# Side-chain substitutions in an antibody Fv designed against YceD

The target is YceD, the large ribosomal RNA subunit accumulation protein from Pseudomonadota, and the sequence used may represent a single domain of it. The site is largely a surface of strands, bordered by loops and helical residues. All structures, and all gains, losses and ties reported here, are computed rather than measured.

Target sequence: MKHEFVARHLPIAAFASAEADLVGDERLARFERLLEETHGLGAETLVSYAAQGAMQTDAAGVDEPWMHLKAEAVLPLTCQRCLGPVDVPVSFERDFRFVATEALAEVEDEESEEDVLVLSKSFNLLELIEDELLMTLPAAPKHDTCPQAVKLQVADPGFEDAPEEKPNPFAVLEQLKKAPK

Starting heavy-chain and light-chain variable domains: VH: QVQLQESGPGLVKPSETLSLTCTVSGGNMFGHYWSWIRQPPGKGLEWIGYINYKRITNYNPSLKSRVTISVDTAKNQFSLNLNSVTAADTAVYYCARNKVIRLPRRGITLSIGVWGQGTPVTVSS VL: DIVMTQSPLSLPVTPGEPASMSCRSSQSLQNSDGINLLDWYLQKPGQSPQLLIYLASLRFSGVSDRFSGSGSGTNFTLKISRVEAEDVGVYYCMQSFNGTFTFGPGTKVDIK

This is the structural model for those sequences.
Amino acid sequence: MKHEFVARHLPIAAFASAEADLVGDERLARFERLLEETHGLGAETLVSYAAQGAMQTDAAGVDEPWMHLKAEAVLPLTCQRCLGPVDVPVSFERDFRFVATEALAEVEDEESEEDVLVLSKSFNLLELIEDELLMTLPAAPKHDTCPQAVKLQVADPGFEDAPEEKPNPFAVLEQLKKAPK
Amino acid sequence: QVQLQESGPGLVKPSETLSLTCTVSGGNMFGHYWSWIRQPPGKGLEWIGYINYKRITNYNPSLKSRVTISVDTAKNQFSLNLNSVTAADTAVYYCARNKVIRLPRRGITLSIGVWGQGTPVTVSS
Amino acid sequence: DIVMTQSPLSLPVTPGEPASMSCRSSQSLQNSDGINLLDWYLQKPGQSPQLLIYLASLRFSGVSDRFSGSGSGTNFTLKISRVEAEDVGVYYCMQSFNGTFTFGPGTKVDIK
């Protein structure tokens, strides 16, 4: 059987049993809640992701679907200091285990290092990616050195901010904790 | 179906380093632990160590000072280096994929579910 | 260090009849959840080992139900309900209690 998996309707059990890989890019515009955080900026930027499936066994000999998921993007957020756009790299890499019922997921998630989710025949991986990226957003994005003088009032970024501003990528990285190497 | 194949030199001189590679086909390395096991001629089995997909290792205490296990996920391979070999290191070397079993509270335990064919290594001048 | 012993070291068998072998550990292999961290492996002549039983009593995928494992703590038993000629080989128990693995010396099963 040819396994062509689709991120919006991912059959988790089949994906895990096949030990499959799913790699893709999606435009930020597809992620409505993330786009609200950028105030509509960066709609054409790509959110890149990779998922890998596997099966593991519990102590009763029952097979459990697992998924390794990572995603990354560079999001134009609002600098808290100057109120202009600042490019913020965001990423996550997490393991998920899938169980049969919500009651099991709630109990086992509290006791597990991995996240525990309810098994689905048609799982929306893009919604999970959006949820996880939203949780990675910094509370107070800011430039290391603002490209303009600090203002005491809100600027209208869509009308006055020319895209000639080039945030320092090193400064943006300092706002994110390094993943362990 | 996952398959494992050992490769490397069959003859190694005393005091040198034994280097073996295991190539994994028919699956990816996510979520798995990967072991090396050896069997001297006419003798029983000795576990050498494992590595997982996150590069966490664990070694047999009797060999720990001489052993390094590494993984290259891009090549679907994991490797064994055993330093300062002697005639006592002559054995058939197996690579294997561990069966991972989740424990009820936290943590895992491992069995050795899928074995390679084994490769004989002789340590001799 | 956990020491593993097996008895008998040599077990002649007759096809069609049952067979039984023992494995002992120098300390309990039962973890805090009551799970016994003991496996059984078979190495047929000229072949790689294969997993038969894990967690003392669970059969690995594809293993005949003629094989059964039992026991707890420090004493474990593997039984073959009806021996077949293809069951010839060396049977190893293995502990995994401390995150390291130690094999027993093996029980060699041969046709009489």
């Amino acid at each position: 059987m040819k396994h062509e998996f689709v991120a919006r309707h991912l059959p988790i059990a089949a994906f895990a049993s096949a030990e499959a890989d799913l790699v893709g890019d999606e435009r930020l515009a597809r992620f409505e809640r993330l786009l609200e955080e950028t105030h509509g900026l960066g709609a054409e930027t790509l959110v890149s992701y990779a998922a890998q499936g596997a099966m593991q066994t519990d102590a009763a000999g029952v097979d459990e679907p697992w998924m390794h998921l990572k995603a990354e993007a560079v999001l134009p957020l609002t600098c808290q200091r100057c109120l202009g756009p600042v490019d913020v790299p965001v990423s996550f890499e997490r393991d998920f285990r899938f169980v049969a019922t919500e009651a099991l997921a709630e109990v086992e998630d509290e006791e597990s290092e991995e996240d525990v989710l309810v098994l689905s025949k048609s799982f929306n991986l893009l919604e999970l990616i959006e949820d996880e990226l939203l949780m990675t957003l910094p509370a107070a994005p800011k430039h290391d050195t603002c490209p303009q003088a600090v203002k005491l009032q809100v600027a209208d970024p869509g009308f006055e901010d020319a895209p000639e501003e080039k945030p320092n990528p090193f400064a943006v990285l300092e706002q994110l904790k390094k993943a362990p190497k | 179906q996952v398959q494992l194949q050992e490769s490397g030199p069959g003859l190694v001189k005393p005091s040198e380093t034994l280097s073996l590679t295991c190539t994994v086909s028919g699956g990816n390395m996510f979520g798995h632990y990967w072991s090396w096991i050896r069997q001297p001629p006419g003798k029983g089995l000795e576990w050498i160590g494992y590595i997982n997909y996150k590069r966490i290792t664990n070694y047999n205490p009797s060999l720990k000072s001489r052993v390094t296990i590494s993984v290259d996920t891009a090549k679907n391979q994991f490797s064994l280096n055993l330093n300062s070999v002697t005639a006592a290191d002559t054995a058939v070397y197996y690579c294997a994929r561990n069966k991972v079993i989740r424990l009820p509270r936290r943590g895992i335990t491992l069995s050795i579910g899928v074995w390679g064919q084994g490769t004989p290594v002789t340590v001799s001048s | 260090d956990i020491v593993m012993t097996q008895s008998p070291l040599s077990l002649p068998v007759t096809p069609g009849e049952p067979a039984s072998m023992s494995c002992r550990s120098s300390q309990s292999l039962q973890n805090s959840d009551g799970i016994n961290l003991l496996d059984w492996y078979l190495q047929k002549p000229g072949q790689s080992p294969q997993l038969l039983i894990y967690l003392a009593s669970l059969r690995f995928s594809g293993v005949s139900d003629r094989f059964s494992g039992s026991g707890s703590g420090t004493n474990f038993t593997l039984k073959i309900s009806r021996v077949e000629a293809e069951d010839v080989g060396v049977y190893y128990c293995m502990q995994s209690f401390n995150g390291t693995f130690t094999f027993g010396p093996g029980t060699k099963v041969d046709i009489k």

Numbering runs sequentially along each chain and follows no antibody scheme. On the target, the site includes the strand segments Q52 to A54 and W66 to H68, a neighbouring stretch from Q56 to G61, and the acidic residues E19, E64 and D95. Each design makes one substitution in the best design so far, the incumbent, and is compared with it.

## 1. Heavy-chain R102->S

With R102->S in CDR-H3, the design comes out far behind in the prediction. The arginine forms salt bridges with target E64 and E108 and lies against D58 and the like-charged R97, while its backbone hydrogen-bonds to that of T57 and A59. The serine variant cannot be placed reliably, plausibly because it has neither the reach nor the charge for those glutamates. The starting design remains the incumbent.

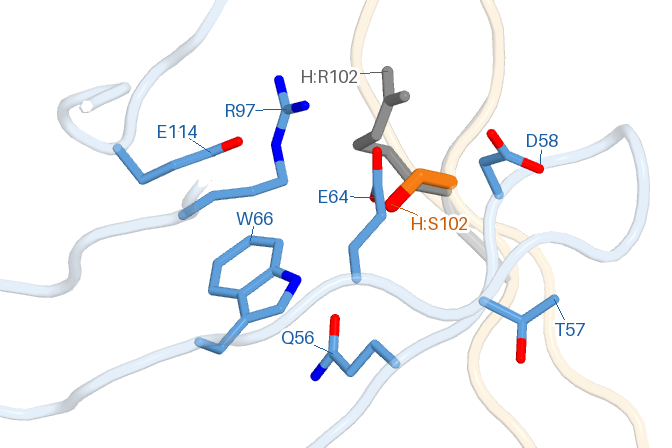
Heavy-chain R102->S is laid onto the earlier pose near target D58, E64 and R97, with the old side chain gray, the new one orange and target residues blue. Each close-up shows one of several predicted models, with close polar atoms joined by dashes; some don't hold up in repeat predictions, and the text doesn't count them.

## 2. Light-chain L55->F

The CDR-L2 substitution L55->F leaves the modelled interaction essentially unchanged. Both side chains rest against target A59, and elsewhere the backbone of heavy-chain N28 gains a hydrogen bond to target E19. An alanine probably offers little extra surface for a larger ring to cover. Leucine stays.

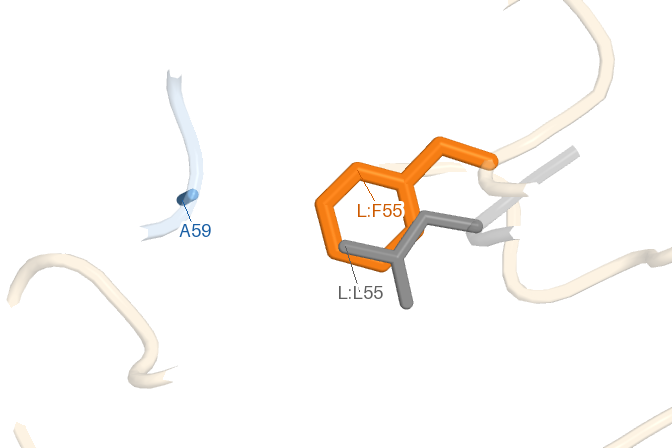
Light-chain L55->F is shown beside target A59.

## 3. Heavy-chain F30->R

The modelled interaction gets much weaker with F30->R in CDR-H1. The phenylalanine spreads across target Q52 to A54, W66 to H68 and D95, whereas the arginine variant has no dependable placement. Although an acidic partner is nearby, a flexible, charged chain seems a poor replacement for a flat ring on these strands. Phenylalanine is retained.

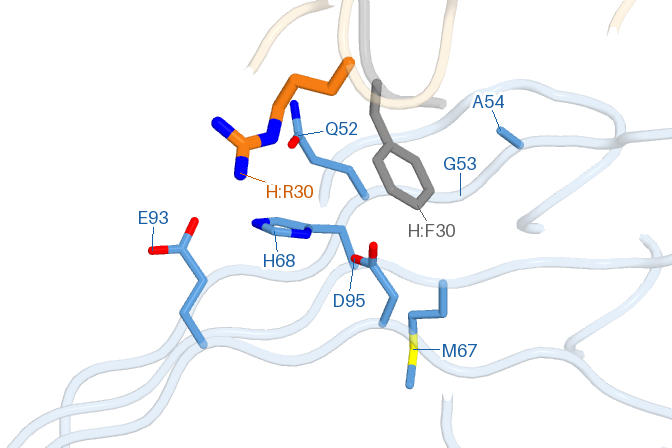
Heavy-chain F30->R is overlaid on the earlier pose among target Q52, H68, E93 and D95.

## 4. Heavy-chain F30->M

F30->M also puts the design far behind in the prediction. The ring's broad contact around target W66 and H68 gives way to an uncertain binding geometry. Since methionine is nonpolar, hydrophobicity alone appears insufficient, and rigidity or shape may matter. The incumbent stands.

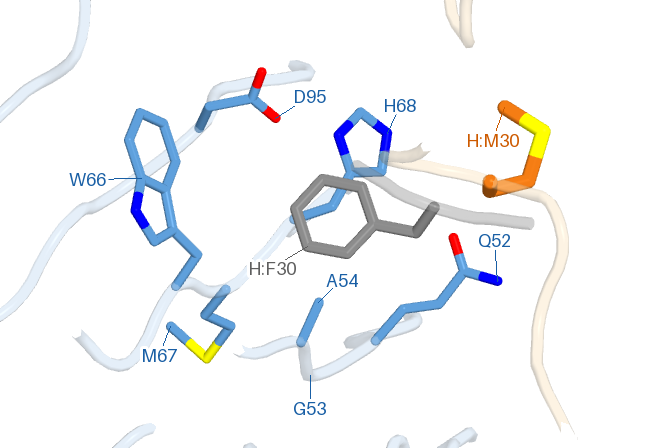
Heavy-chain F30->M is superimposed on the earlier pose near target A54, W66 and H68.

## 5. Heavy-chain R102->Y

Introducing R102->Y makes the modelled interaction much weaker, and the design is set aside. Tyrosine supplies the bulk that serine lacks, but it cannot form salt bridges with target E64 and E108, and no convincing complex emerges. Filling the space is apparently not enough.

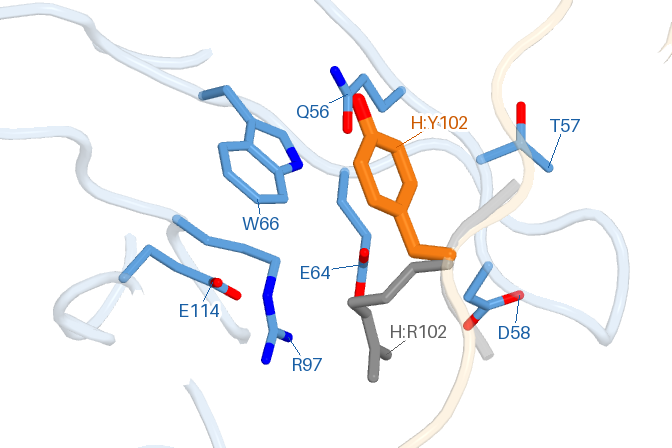
Heavy-chain R102->Y is laid onto the earlier pose beside target D58, E64 and R97.

## 6. Heavy-chain R102->K

The R102->K design comes out far behind in the prediction. Lysine preserves the positive charge that pairs with target E64 and E108, yet the antibody's position becomes uncertain. Taken with serine and tyrosine, this suggests a need for arginine's guanidinium group, which reaches further and donates hydrogen bonds across a broad plane. Arginine stays.

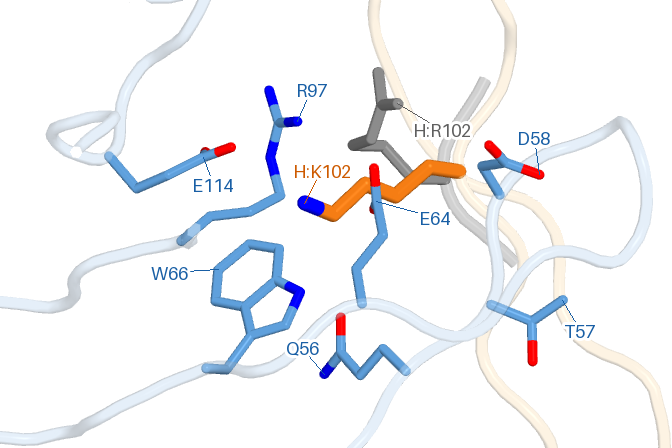
Heavy-chain R102->K is overlaid on the earlier pose near target D58, E64 and R97.

## 7. Light-chain Y54->P

With the framework substitution Y54->P, the modelled interaction gets weaker. The tyrosine only grazes target T57 and G61, but the proline variant has no trustworthy placement. So light a contact hardly explains the loss, and proline may instead distort the backbone leading into CDR-L2. Tyrosine is kept.

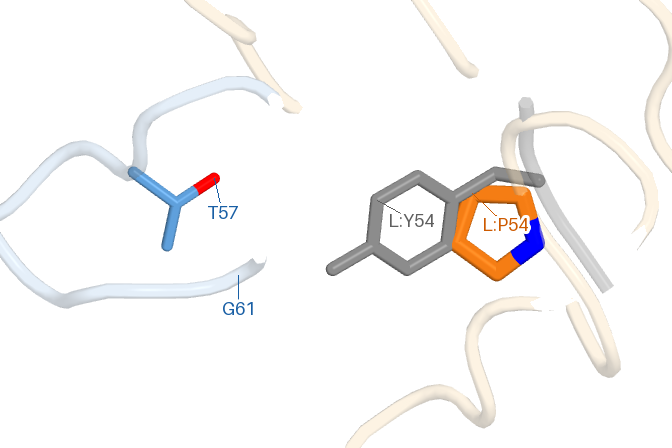
Light-chain Y54->P is shown with target T57 and G61.

## 8. Heavy-chain I101->F

I101->F in CDR-H3 leaves the design far behind in the prediction. The isoleucine makes only glancing contact with target T57, D58 and A59, and with phenylalanine the complex is poorly defined. Its heavy-chain neighbours V100 and R102 both hydrogen-bond to the target backbone, so a ring between them may disturb that pairing. The incumbent is unchanged.

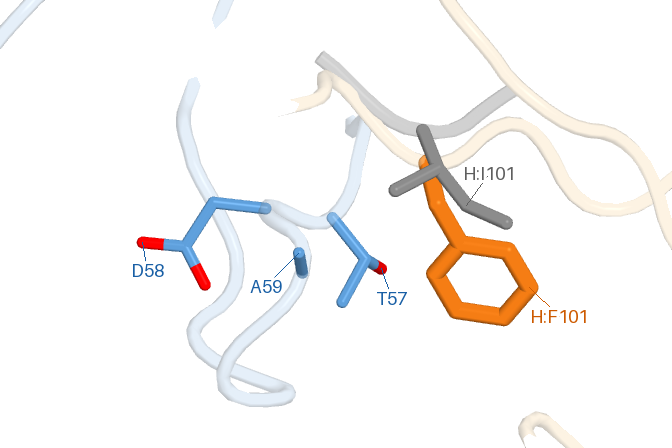
Heavy-chain I101->F is shown alongside target T57, D58 and A59.

## 9. Heavy-chain R55->E

The modelled interaction is much weaker after R55->E in CDR-H2. The arginine has no persistent partner on the target, and the glutamate variant cannot be positioned with confidence, so direct contacts offer no explanation. Charge reversal may be costly because the adjacent heavy-chain K54 pairs with target D95 on a generally acidic surface. Arginine is retained.

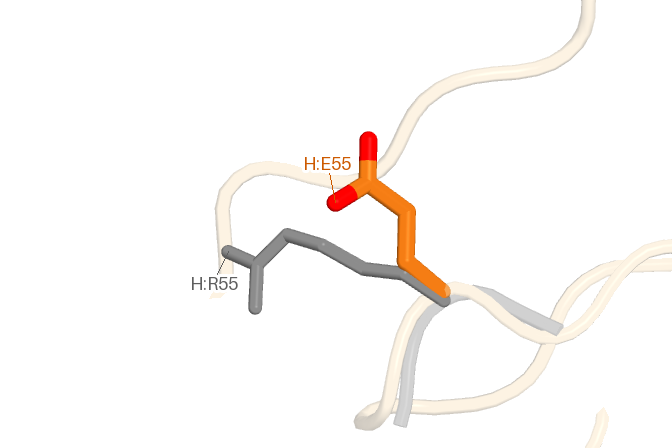
Heavy-chain R55->E is laid onto the earlier pose, with no target residue close enough to be drawn.

## 10. Heavy-chain N28->F

With N28->F in CDR-H1, the design comes out ahead in the prediction. The asparagine offers a hydrogen bond to the backbone of target E19, whereas the phenylalanine lies across E19, A20, D21 and Q52. Heavy-chain P104 meanwhile loses its contact with target A59. The wider covered surface probably outweighs both losses, showing how a ring can suit even a rather polar patch. This design becomes the incumbent.

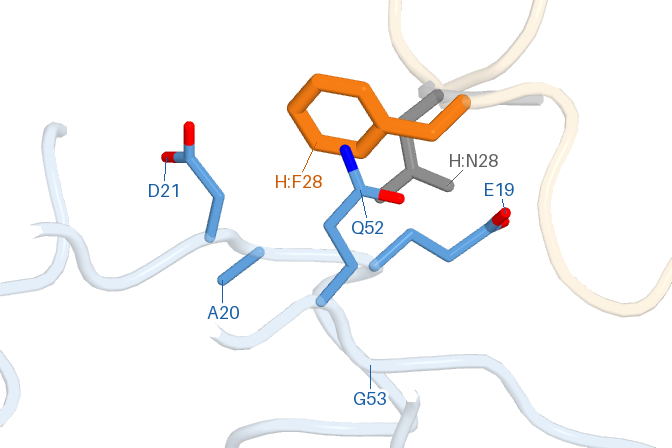
Heavy-chain N28->F is shown against target E19, A20, D21 and Q52.

## 11. Heavy-chain F30->L

On the new incumbent, F30->L makes the modelled interaction much weaker. The ring's contacts with the strands bearing target Q52 and H68 are replaced by no reliable arrangement. Leucine, like methionine, is hydrophobic without being flat, which strengthens the inference that this position needs an aromatic face. Phenylalanine stays.

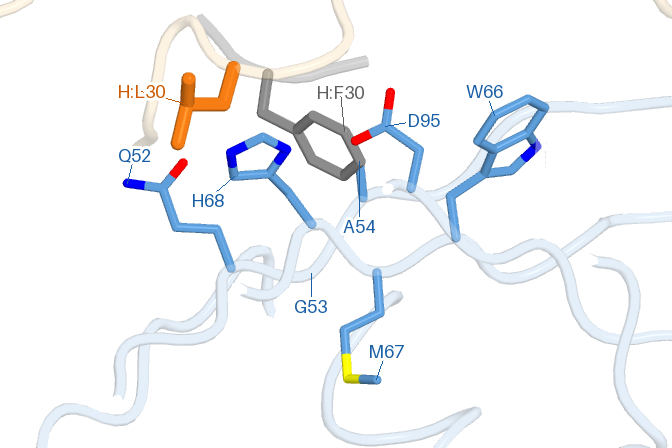
Heavy-chain F30->L is superimposed on the earlier pose among target Q52, W66 and H68.

## 12. Heavy-chain G31->L

The modelled interaction gets stronger with G31->L in CDR-H1. Glycine contributes just a backbone hydrogen bond to target Q56. Leucine keeps that bond and adds a side chain that settles against A54, W66, M67, H68 and D95, probably burying surface that glycine cannot.

The antibody also moves on the target. In the heavy chain, F28 leaves target E19, F30 withdraws from G53 and A54, and P104 regains A59. The substitution is carried forward with F28.

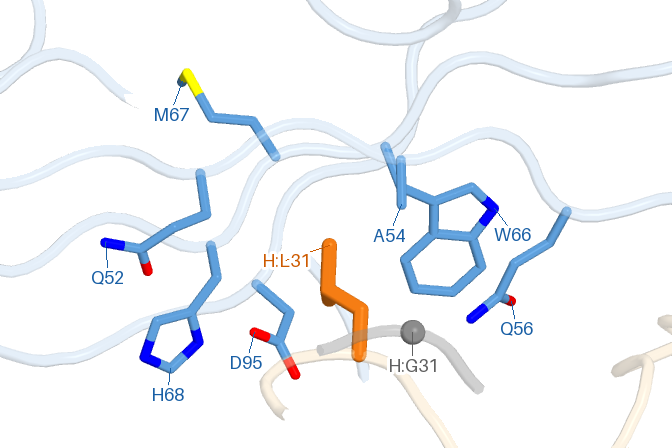
Heavy-chain G31->L is shown among target A54, Q56, W66, H68 and D95.

## 13. Heavy-chain R106->D

R106->D in CDR-H3 brings the design out ahead in the prediction. The arginine engages target E111 in the starting design but has no lasting contact in the incumbent, and the aspartate merely brushes E111. These contacts do not account for the gain, particularly as the new side chain shares the glutamate's charge. An effect on loop conformation is possible. D106 joins F28 and L31 in the incumbent.

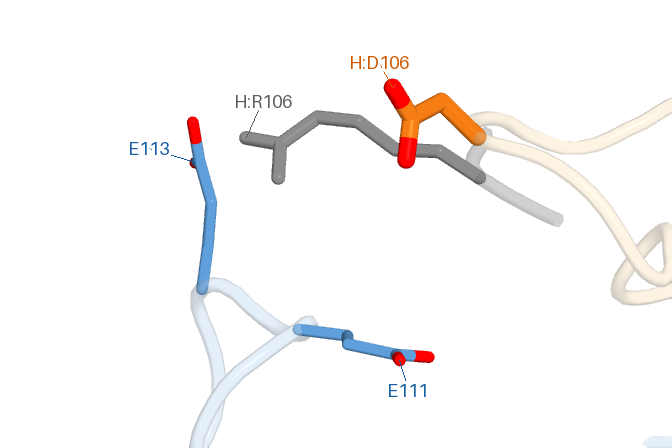
Heavy-chain R106->D is shown near target E111 and E113.

## 14. Heavy-chain I101->W

The I101->W design falls far behind in the prediction and is not kept. Where isoleucine skims target T57 to A59, tryptophan yields no credible placement. As with phenylalanine, a ring may fit poorly where the loop runs close to the target backbone.

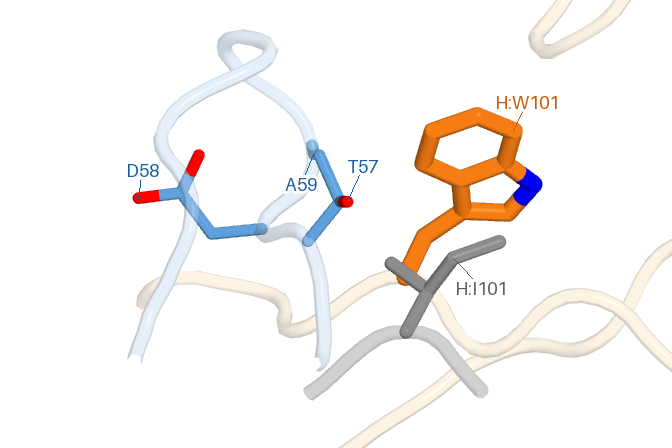
Heavy-chain I101->W is shown beside target T57, D58 and A59.

## 15. Heavy-chain I101->H

With I101->H, the modelled interaction gets much weaker. Histidine replaces the isoleucine's faint contacts with a hydrogen bond to target T57. The backbone of heavy-chain V100 also gains a bond to T57, while heavy-chain K99 no longer rests against that residue. The added bonds do not compensate, and the contacts alone hardly explain so large a loss. All the rings tried here fare badly, suggesting that the loop depends on isoleucine's compact, branched shape, which is retained.

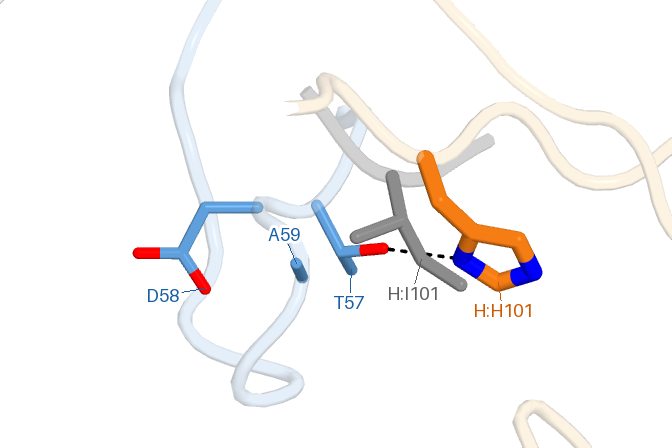
Heavy-chain I101->H is shown next to target T57, D58 and A59.

## 16. Heavy-chain R97->K

R97->K, at the base of CDR-H3, comes out behind in the prediction. Both residues form a salt bridge with target E19, so no missing partner explains the difference. Arginine may make the bridge with better geometry or support the loop more effectively, and it stays.

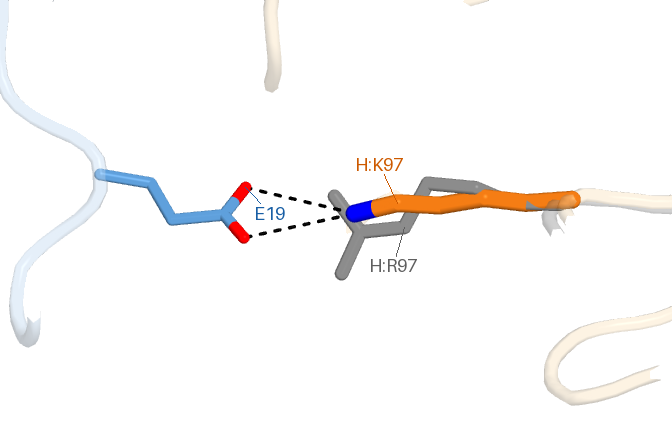
Heavy-chain R97->K is shown with target E19.

## 17. Heavy-chain L31->D

The modelled interaction becomes much weaker with L31->D. Leucine lies against target A54, W66 to H68 and D95, whereas the aspartate variant has no well-determined position. Since glycine is tolerated here, lost packing is unlikely to be the whole cause. Burying a carboxylate beside D95 probably adds repulsion and a cost for shedding water. Leucine is kept.

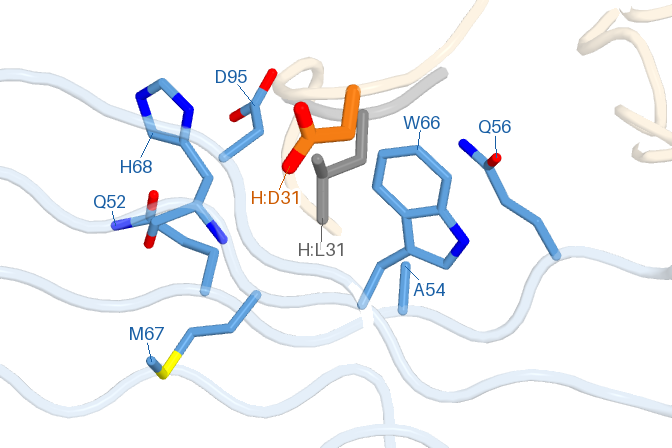
Heavy-chain L31->D is overlaid on the earlier pose near target A54, W66, H68 and D95.

## The resulting antibody and what the site favors

The best design overall is design 13, which carries heavy-chain N28->F, G31->L and R106->D with an unchanged light chain. It comes out far ahead of the starting design in the prediction, and its interface is modelled with confidence.

Final sequences: VH: QVQLQESGPGLVKPSETLSLTCTVSGGFMFLHYWSWIRQPPGKGLEWIGYINYKRITNYNPSLKSRVTISVDTAKNQFSLNLNSVTAADTAVYYCARNKVIRLPRDGITLSIGVWGQGTPVTVSS VL: DIVMTQSPLSLPVTPGEPASMSCRSSQSLQNSDGINLLDWYLQKPGQSPQLLIYLASLRFSGVSDRFSGSGSGTNFTLKISRVEAEDVGVYYCMQSFNGTFTFGPGTKVDIK

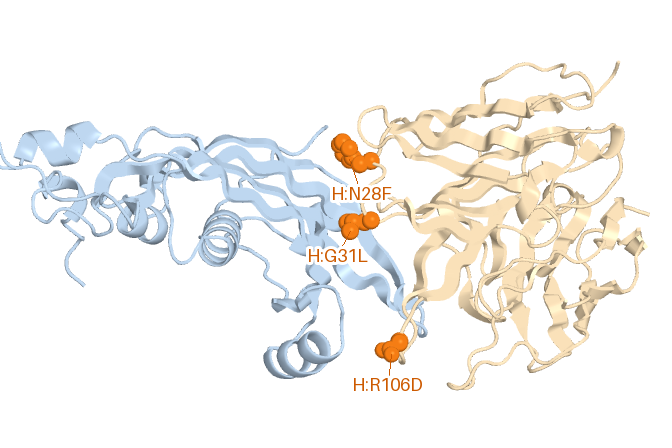
The whole final complex is shown with the target pale blue, the binder pale orange and the side chains that differ from the start as orange spheres.

The predictions favor a nonpolar CDR-H1 surface laid over the target's strands. In the final heavy chain, F28 covers target D21 and Q52, F30 meets Q52 and H68, and L31 occupies the patch formed by A54, W66 to H68 and D95. Position 30 appears to need its ring, while position 31 suits a branched hydrophobic side chain.

Around this patch, the predictions favor positive charges facing the target's acidic residues. Heavy-chain R97 pairs with E19, K54 with D95, and R102 with E64, and arginine is preferred to lysine at both 97 and 102. Heavy-chain Y53 adds a hydrogen bond to D95. The backbone of heavy-chain V100 and R102 pairs with the target stretch from T57 to A59, which also receives contacts from heavy-chain K99 and light-chain Y54 and L55. The last of these accepts phenylalanine without benefit.

The changes to avoid, according to the predictions, are replacing heavy-chain F30 or R102, putting a ring at heavy-chain 101, introducing an acid at heavy-chain 31 or 55, and placing proline at light-chain 54. Charge preferences appear to be local, since aspartate is favored over arginine at heavy-chain 106, on the margin of the interface.